Mutating a minibinder against a DUF4364 protein

The target was a DUF4364 domain-containing protein from Acidaminobacter: MFFDDSRQQIEKKMLLLEGIALLKGPAHDILMDLMLRDGRMNYFEFTHCLGELKDSGLVQETGSSHYRLTERGENAILYFSDRVEEEALNALKTTAQALNTQAPAYTAEWSVYEGAQVLKLLHSERGLCLMLSMEDRKLGEAMAKAWSEQNKSALTALMNLLTDALFYPPEA

The starting design was a 66-residue minibinder: MDEDVAELLALIDALIDAPSEELPERLERLIRRIERRHGVRGEAEIERDPDDPDYYRIYIFLERRR

Predicted structure:
């Protein structure tokens, strides 16, 4: 299972297993956010470790890009937990707890406002609700994704498409 | 990019990142300018939470005029 791994590689794989356990079935972007913080590992190390844990049967992908431990993964934590420095594990636990209690601030939902189909772009901490008249489902889903992911360049491009349609409608 | 759209996105970013008492009024003026210049219907309802000065109840609605 870890036959050819260096001590550092084993420690990073064990940290990743612990992160998945602490977040309780996380989405890929949440897991990556946890593991890349504070220099625990870089993006290439994260991708490599996750891939190897999946290939070796310690981690399985569930649903759309969510991850959980298999029974083998849980056993690996039990048997190899001493391969992670206690301070590193405690820091990971603290960050994971903060992520578990943090509600996403950027959300989106569909609704009806005064008889119009609208996409609502929400920021819960500021009480912001941007309601956009939206008949194009594909455009609306792309905007919802860009907003939720805080992808400013994608949101800007999609807003330009929307406002062109609002300001300069095509002929009927 | 339309200048009014760019200003709208900048004001939204500012409301999220660094809210101030000036921003809601600037947003209302921007929405009224968009209505005049582009023939769209817009609404901006802005209400400050008296118990949380960093929280605004802001509704911005843009739709095509018929």

The site combined a target strand, running through Leu128, Cys129, Leu130, Met131, Leu132 and Ser133, with a helical surface bearing Met159, Leu162, Thr163, Leu166 and Phe167. The binder paired its second strand with the target's and laid its first helix against that surface. Every structure here, and every gain, loss or tie, was calculated rather than measured. Each variant was built from the incumbent, the best design so far, and compared with it. Mutated residues belong to the binder, and the partners they touch belong to the target.

The first variant combined Met1Pro and Tyr59Glu. Met1 had rested against Thr156 and Asn160, and Tyr59, on the second strand, against Cys129 and Met131. The variant was predicted to bind better and became the incumbent. Pro1 had no lasting partner and Glu59 kept only Met131, while the binder's Ile16 gained packing with Arg126. These contacts did not clearly explain the gain.

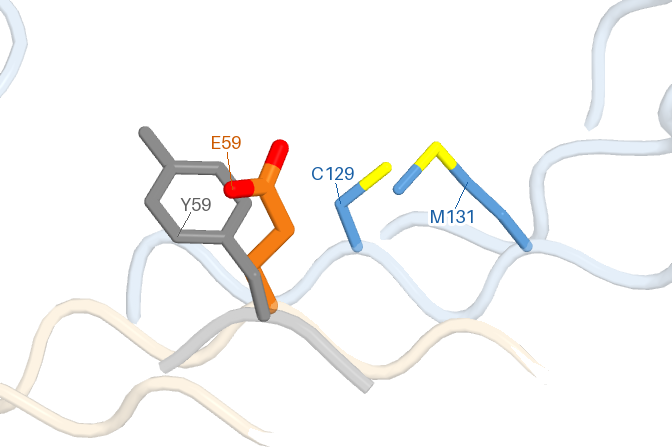
Tyr59Glu beside Cys129 and Met131, with the old binder laid onto the new pose; in close-ups the old side chain is gray, the new one orange and target residues blue. Only one of the repeated predictions is pictured each time, with dashes for its possible hydrogen bonds; the text follows the consensus of the predictions, so the two can differ.

Ile58Asp and Ile60Glu changed the middle of the second strand. Ile58 had packed against Leu128 and made backbone hydrogen bonds with Gly127 and Cys129; Ile60 had covered Leu130 and bonded likewise with Cys129 and Met131. This variant was expected to be a far weaker binder, and it could not be placed reliably. Burying carboxylates against leucines probably cost too much, since charged groups must shed water to get there.

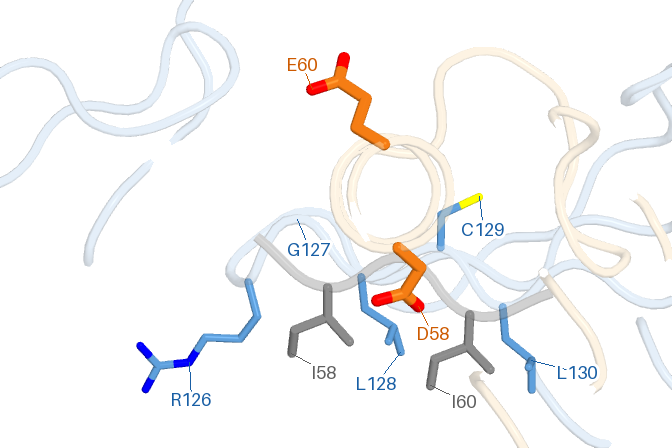
Ile60Glu and Ile58Asp near Leu128, Cys129 and Leu130, laid onto the earlier pose.

Next came Leu9Ile, Arg41Lys and Leu62Ile. Leu9, in the first helix, had touched Leu158, Met159 and Leu162. Arg41 had formed a salt bridge with Glu114, and Leu62 had met Leu132 and Leu166 while extending the strand pairing. The mutations were predicted to destabilize the complex. Lys41 kept the bridge, but Ile9 traded its partners for Leu155 and Ile62 lost Leu166. Branching nearer the backbone may have shortened their reach.

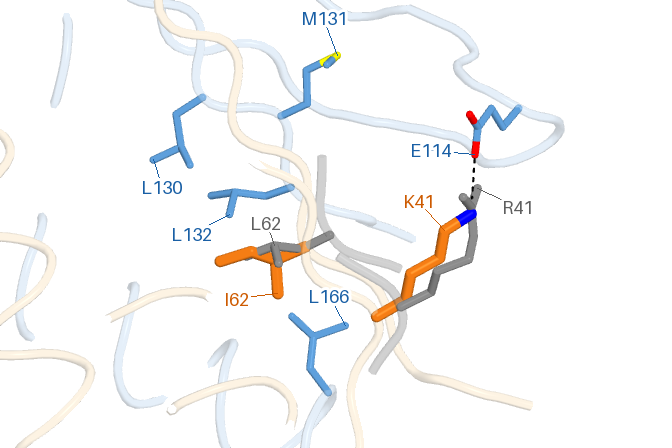
Leu62Ile and Arg41Lys, with Glu114, Leu130, Leu132 and Leu166.

Val40Pro, Asp54Asn and Glu59Gln were tried together. Val40, on the first strand, had contacted Leu166 and Phe167, Asp54 had hydrogen-bonded to Arg126 through backbone, and Glu59 had touched Met131. The result was predicted to bind much worse. Asn54 kept its bond and Gln59 added one to Tyr113, but Pro40 only grazed Phe167. Proline, which lacks a backbone NH and suits strands poorly, was the likeliest cause.

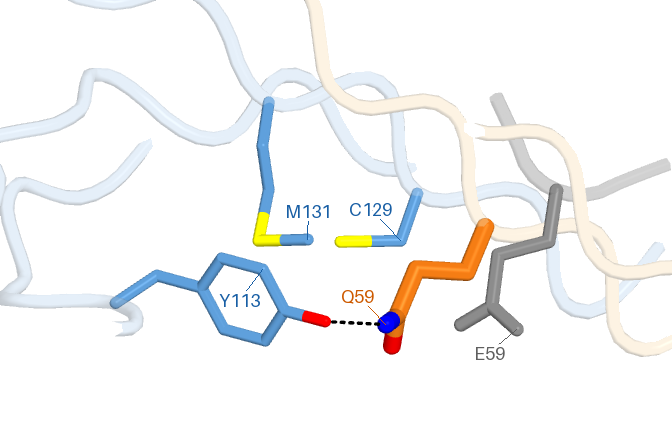
Glu59Gln with Tyr113, Cys129 and Met131.

Another variant carried His38Arg, Phe61Glu and Glu63Arg. His38, in a loop, had leaned on Phe167; Phe61 had covered Tyr113, Val118 and Met131; Glu63 had touched Ser133. A weaker binder was expected, and the pose shifted. Arg38 hydrogen-bonded to Asn160 and Thr163 and paired with Asp164, while Arg63 paired with Glu114. However, Glu61 retained only Met131, and the binder's Ile34 and Val40 left Phe167. The new salt bridges apparently could not repay the lost hydrophobic packing.

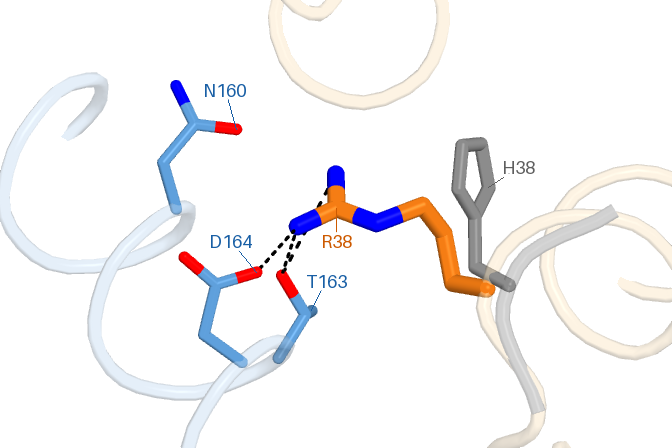
His38Arg with Asn160, Thr163 and Asp164, the old binder laid onto the new pose.

Ala10Gly and Glu35Asp altered one residue in each helix, neither in regular contact with the target. The pair was predicted to stabilize the complex and was carried forward. Both positions stayed out of contact, but the binder's Asp2 and Asp17 gained backbone hydrogen bonds with Thr163 and Arg126, respectively, and some other contacts lapsed. Glycine usually weakens a helix, so the benefit was unexpected and presumably indirect.

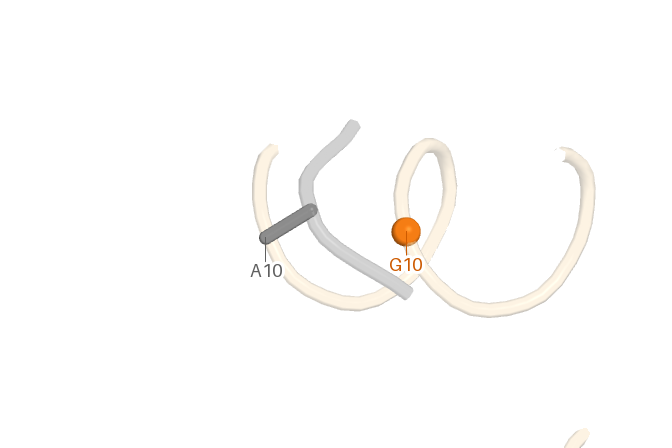
Ala10Gly, with no target residue close enough to draw.

Tyr56Asp, Ile60Phe and Phe61Trp all fell on the second strand. Tyr56 had packed against Arg126 and paired with its backbone, Ile60 had covered Leu130, and Phe61 had spanned Tyr113, Val118, Met131 and Ser133. The variant was predicted to bind far worse. Asp56 largely let go, Phe60 lost the backbone bond to Cys129, and Trp61 held only Tyr113 and Met131. The larger rings may have pried the strands apart, though the loss at 56 could also have mattered.

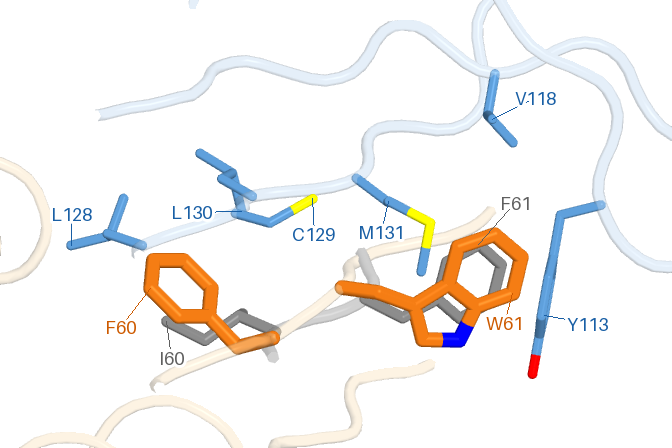
Phe61Trp and Ile60Phe with Tyr113, Val118, Leu130 and Met131, the old binder laid onto the new pose.

Ala18Trp accompanied Ile58Gln and Ile60Leu. Ala18, in a loop, had only brushed Arg126, whereas the isoleucines sat against Leu128 and Leu130. This combination was expected to be a much weaker binder, and no dependable pose emerged. Polar glutamine probably suited Leu128 poorly, and leucine favors strands less than isoleucine does, but the three effects could not be separated.

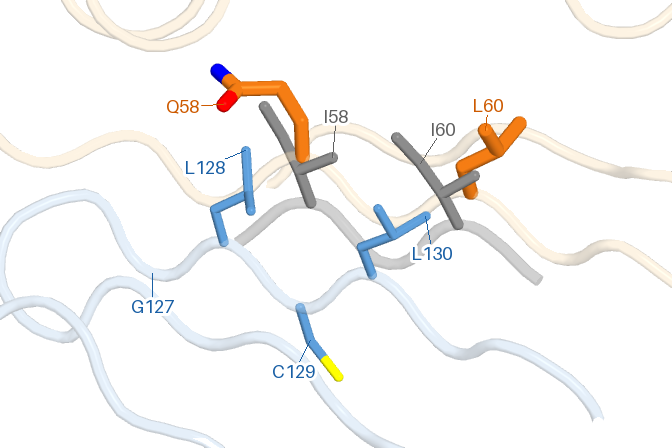
Ile60Leu and Ile58Gln near Leu128, Cys129 and Leu130, laid onto the earlier pose.

Leu8Met and Tyr56Trp replaced a helix residue that skimmed Leu162 and the tyrosine paired with Arg126. They were predicted to destabilize the complex. Met8 remained marginal, while Trp56 lost the backbone bond and scarcely reached Arg126. The binder's Pro1 and Asp2 also lost their earlier contacts. The bulkier ring may have fitted the end of the strand less well.

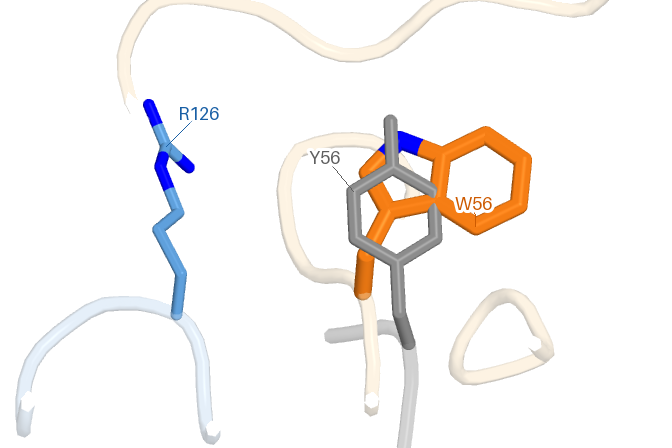
Tyr56Trp beside Arg126.

Pro24Val and Glu25Arg, in the second helix, were combined with Gly39Asn in the following loop. None of the old residues had a consistent target partner. The variant was expected to be a stronger binder and took over as incumbent. Asn39 just reached Leu166, and the binder's Ile34 regained Phe167, although Pro1 and Asp2 lost contacts. A better-settled helix was a possible reason, but the interface offered little explanation.

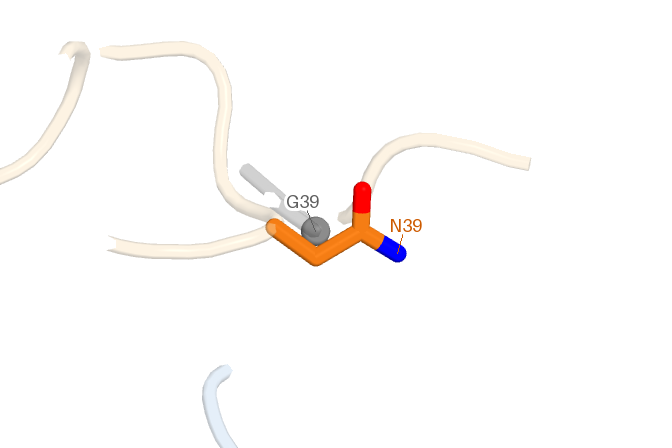
Gly39Asn, with no target residue near enough to show.

Pro19Glu and Leu62Val followed. Pro19 had lain against Arg126, and Leu62 had nestled among Leu130, Leu132 and Leu166. Binding was predicted to be far worse. Glu19 still touched Arg126 but formed no salt bridge. Val62 kept the strand pairing and Leu132 while losing the other leucines. Valine was probably too short for this pocket, and removing proline may also have loosened the loop.

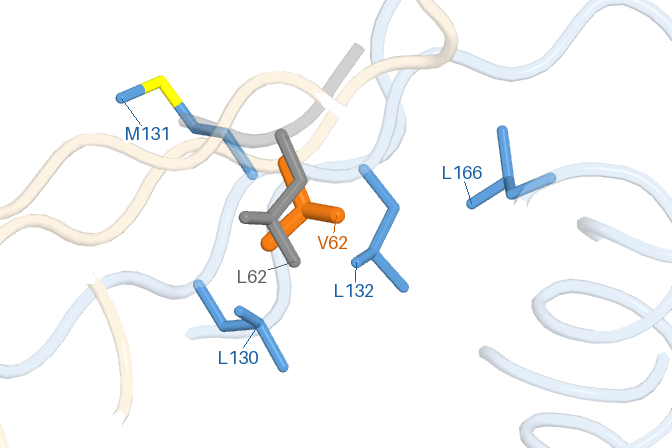
Leu62Val with Leu130, Met131, Leu132 and Leu166.

Asp54Asn and Leu62Ile returned as a pair. Asp54 now merely brushed the target's Gly63, and Leu62 occupied the same leucine pocket. Predicted binding was essentially unchanged, so the incumbent stayed. Asn54 had no regular partner, while Ile62 lost Leu130 but held Leu132 and Leu166. Both mutations seemed tolerable here, suggesting that their companions had contributed to the earlier losses.

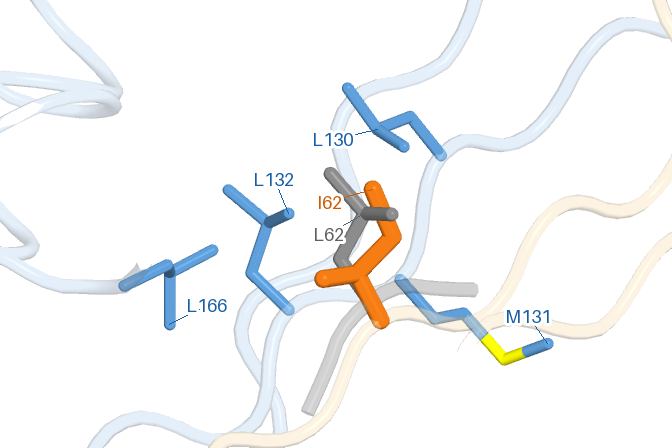
Leu62Ile with Leu130, Met131, Leu132 and Leu166.

Asp52Asn, Ile60Asp and Glu63Lys made up the next variant. Asp52 had lightly touched the target's Ser64, Ile60 had covered Leu130, and Glu63 had hydrogen-bonded to Ser133. These changes were predicted to destabilize the complex severely, leaving its arrangement uncertain. A carboxylate facing Leu130 was again the leading suspect.

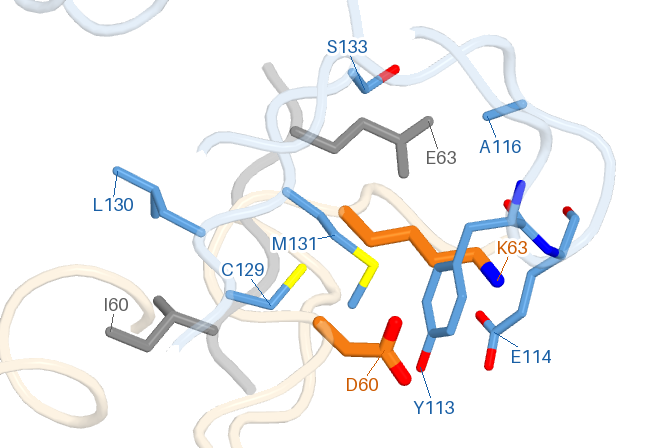
Ile60Asp and Glu63Lys near Glu114, Leu130 and Ser133, laid onto the earlier pose.

Leu9Val, Ile58Lys and Glu63Gln changed residues that had contacted, respectively, Leu158 and Met159, Leu128, and Ser133. A far weaker binder was expected, with no trustworthy pose. Lysine brought a charge to the hydrophobic Leu128, and valine shortened the helix's reach; either could plausibly have undermined the interface.

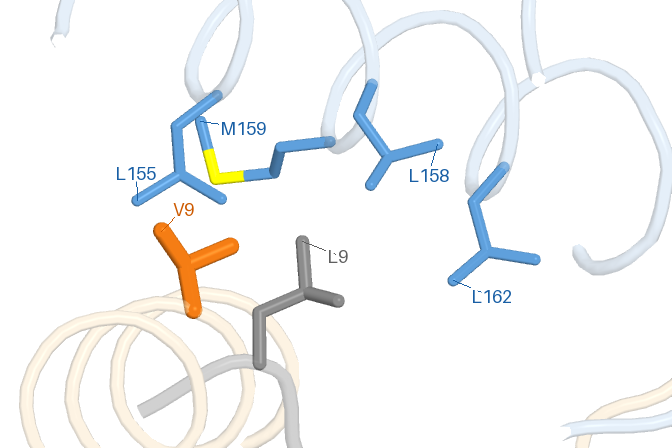
Leu9Val with Leu155, Leu158, Met159 and Leu162, laid onto the earlier pose.

Glu63Gln was then paired with Ala18Leu. Glu63 had bonded to Ser133, and Ala18 had sat at the fringe of Arg126. The variant was predicted to bind about as well as the incumbent and did not replace it. Gln63 preserved the hydrogen bond, and Leu18 stayed peripheral. That bond apparently needed no charge, which pointed to positions 9 and 58 as the source of the preceding loss.

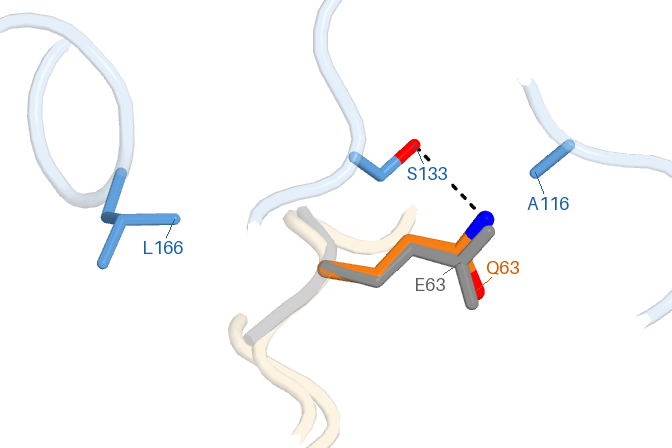
Glu63Gln with Ala116, Ser133 and Leu166.

Val5Ile, Tyr56Asn and Glu63Pro came next. Val5, in the first helix, had fitted among Met159, Leu162, Thr163 and Phe167. Tyr56 by now only skirted Arg126 and Gly127, and Glu63 held Ser133. The trio was predicted to bind much worse. Asn56 made a backbone bond with Arg126, but Ile5 lost Leu162 and Phe167, and Pro63 nearly left Ser133. Crowding at the helix and a proline in the strand may both have contributed.

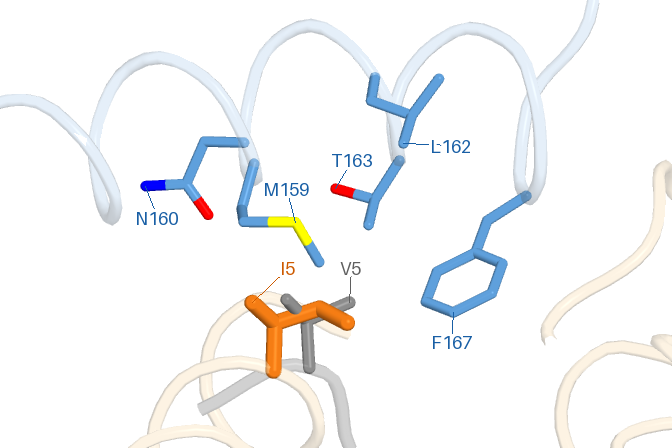
Val5Ile with Met159, Leu162, Thr163 and Phe167.

Ile16Thr and Leu62Tyr altered opposite ends of the interface. Ile16 had packed with Tyr106, His123 and Arg126, while Leu62 filled its leucine pocket. Together they were predicted to destabilize the complex greatly. Thr16 hydrogen-bonded to Tyr106 but stopped packing with Arg126. Tyr62 lost Leu130, and the neighboring Glu63 came away from Ser133. Tyrosine was perhaps too bulky, and threonine too small and polar.

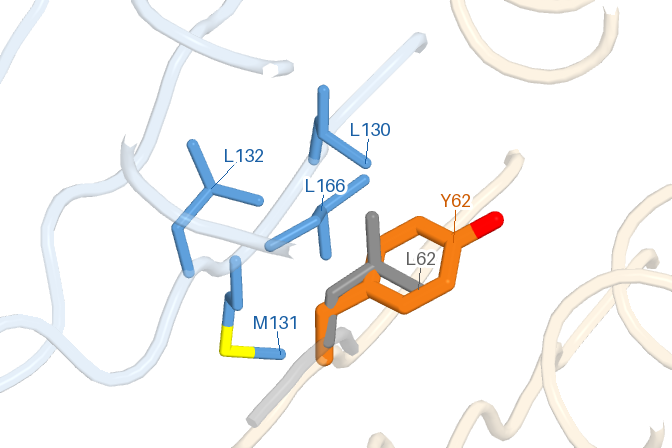
Leu62Tyr with Leu130, Met131, Leu132 and Leu166.

Ala18Met and Asp52Lys joined Ile60Thr. The first two sites, both in loops, had only grazed Arg126 and Ser64, while Ile60 covered Leu130. The variant was expected to be a far weaker binder. Both loop residues lost touch, and Thr60 kept its backbone bonds but no longer packed with Leu130. The binder's Val5 and Leu9 also shed contacts. Strand pairing without hydrophobic packing appeared insufficient.

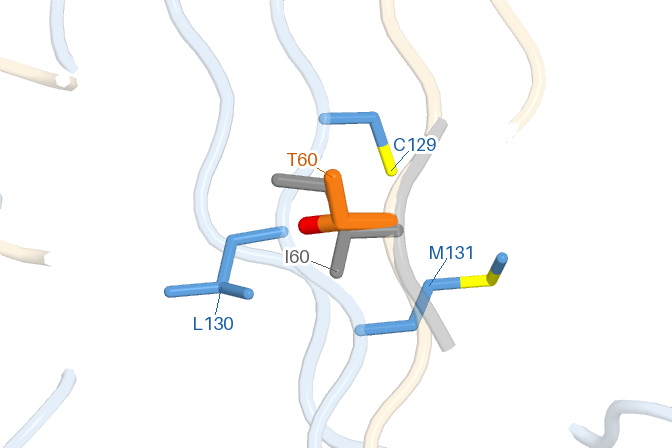
Ile60Thr with Cys129, Leu130 and Met131.

His38Arg reappeared alongside Gly42Ala and Arg48Gln. His38 had rested on Phe167, whereas Gly42 and Arg48, on the first strand, had no regular partners. This variant was predicted to bind better and became the incumbent. Arg38 only brushed Phe167, and the other two stayed clear of the target. Elsewhere, the binder's Asp2 gained Thr163 and Val40 lost Leu166. Replacing a flexible glycine may have steadied the strand, but the contacts did not account for the gain.

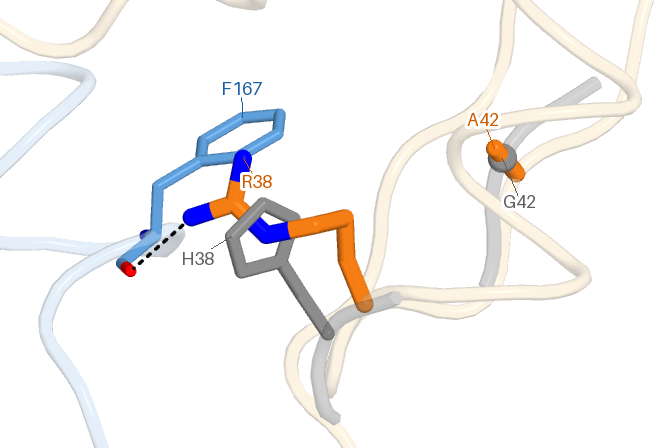
His38Arg and Gly42Ala, with Phe167.

That last incumbent was the best design overall, with a confidently modelled interface, and was predicted to bind far better than the start. It carried Met1Pro, Ala10Gly, Pro24Val, Glu25Arg, Glu35Asp, His38Arg, Gly39Asn, Gly42Ala, Arg48Gln and Tyr59Glu.

Its sequence was: PDEDVAELLGLIDALIDAPSEELVRRLERLIRRIDRRRNVRAEAEIEQDPDDPDYYRIEIFLERRR

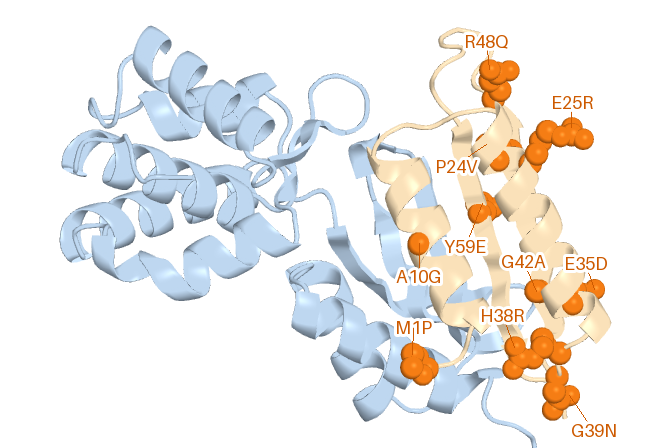
The final complex, with the target pale blue, the binder pale orange and side chains that differ from the start as orange spheres.

For this target, the predictions favored a binder strand paired with the target's Gly127 to Ser133 and backed by closely fitting hydrophobic side chains. That meant isoleucine at 58 and 60 against Leu128 and Leu130, phenylalanine at 61 over Tyr113, Val118 and Met131, and leucine, or possibly isoleucine, at 62 near Leu132 and Leu166. Glutamate or glutamine at 63 served Ser133. In the first helix, they favored keeping Val5 and Leu9 against the surface around Met159, Ile12 against Trp147, and Ile16 against Tyr106, His123 and Arg126. The binder's Ile34 and Val40 covered Phe167.

The predictions disfavored variants with charged or polar residues at 58 or 60, prolines in the strands, larger rings at 56 or 60 to 62, or salt bridges gained at the expense of packing. Because mutations always came in groups, these individual preferences remained inferences. The computed gains came from keeping the hydrophobic core of the interface and varying the positions around it.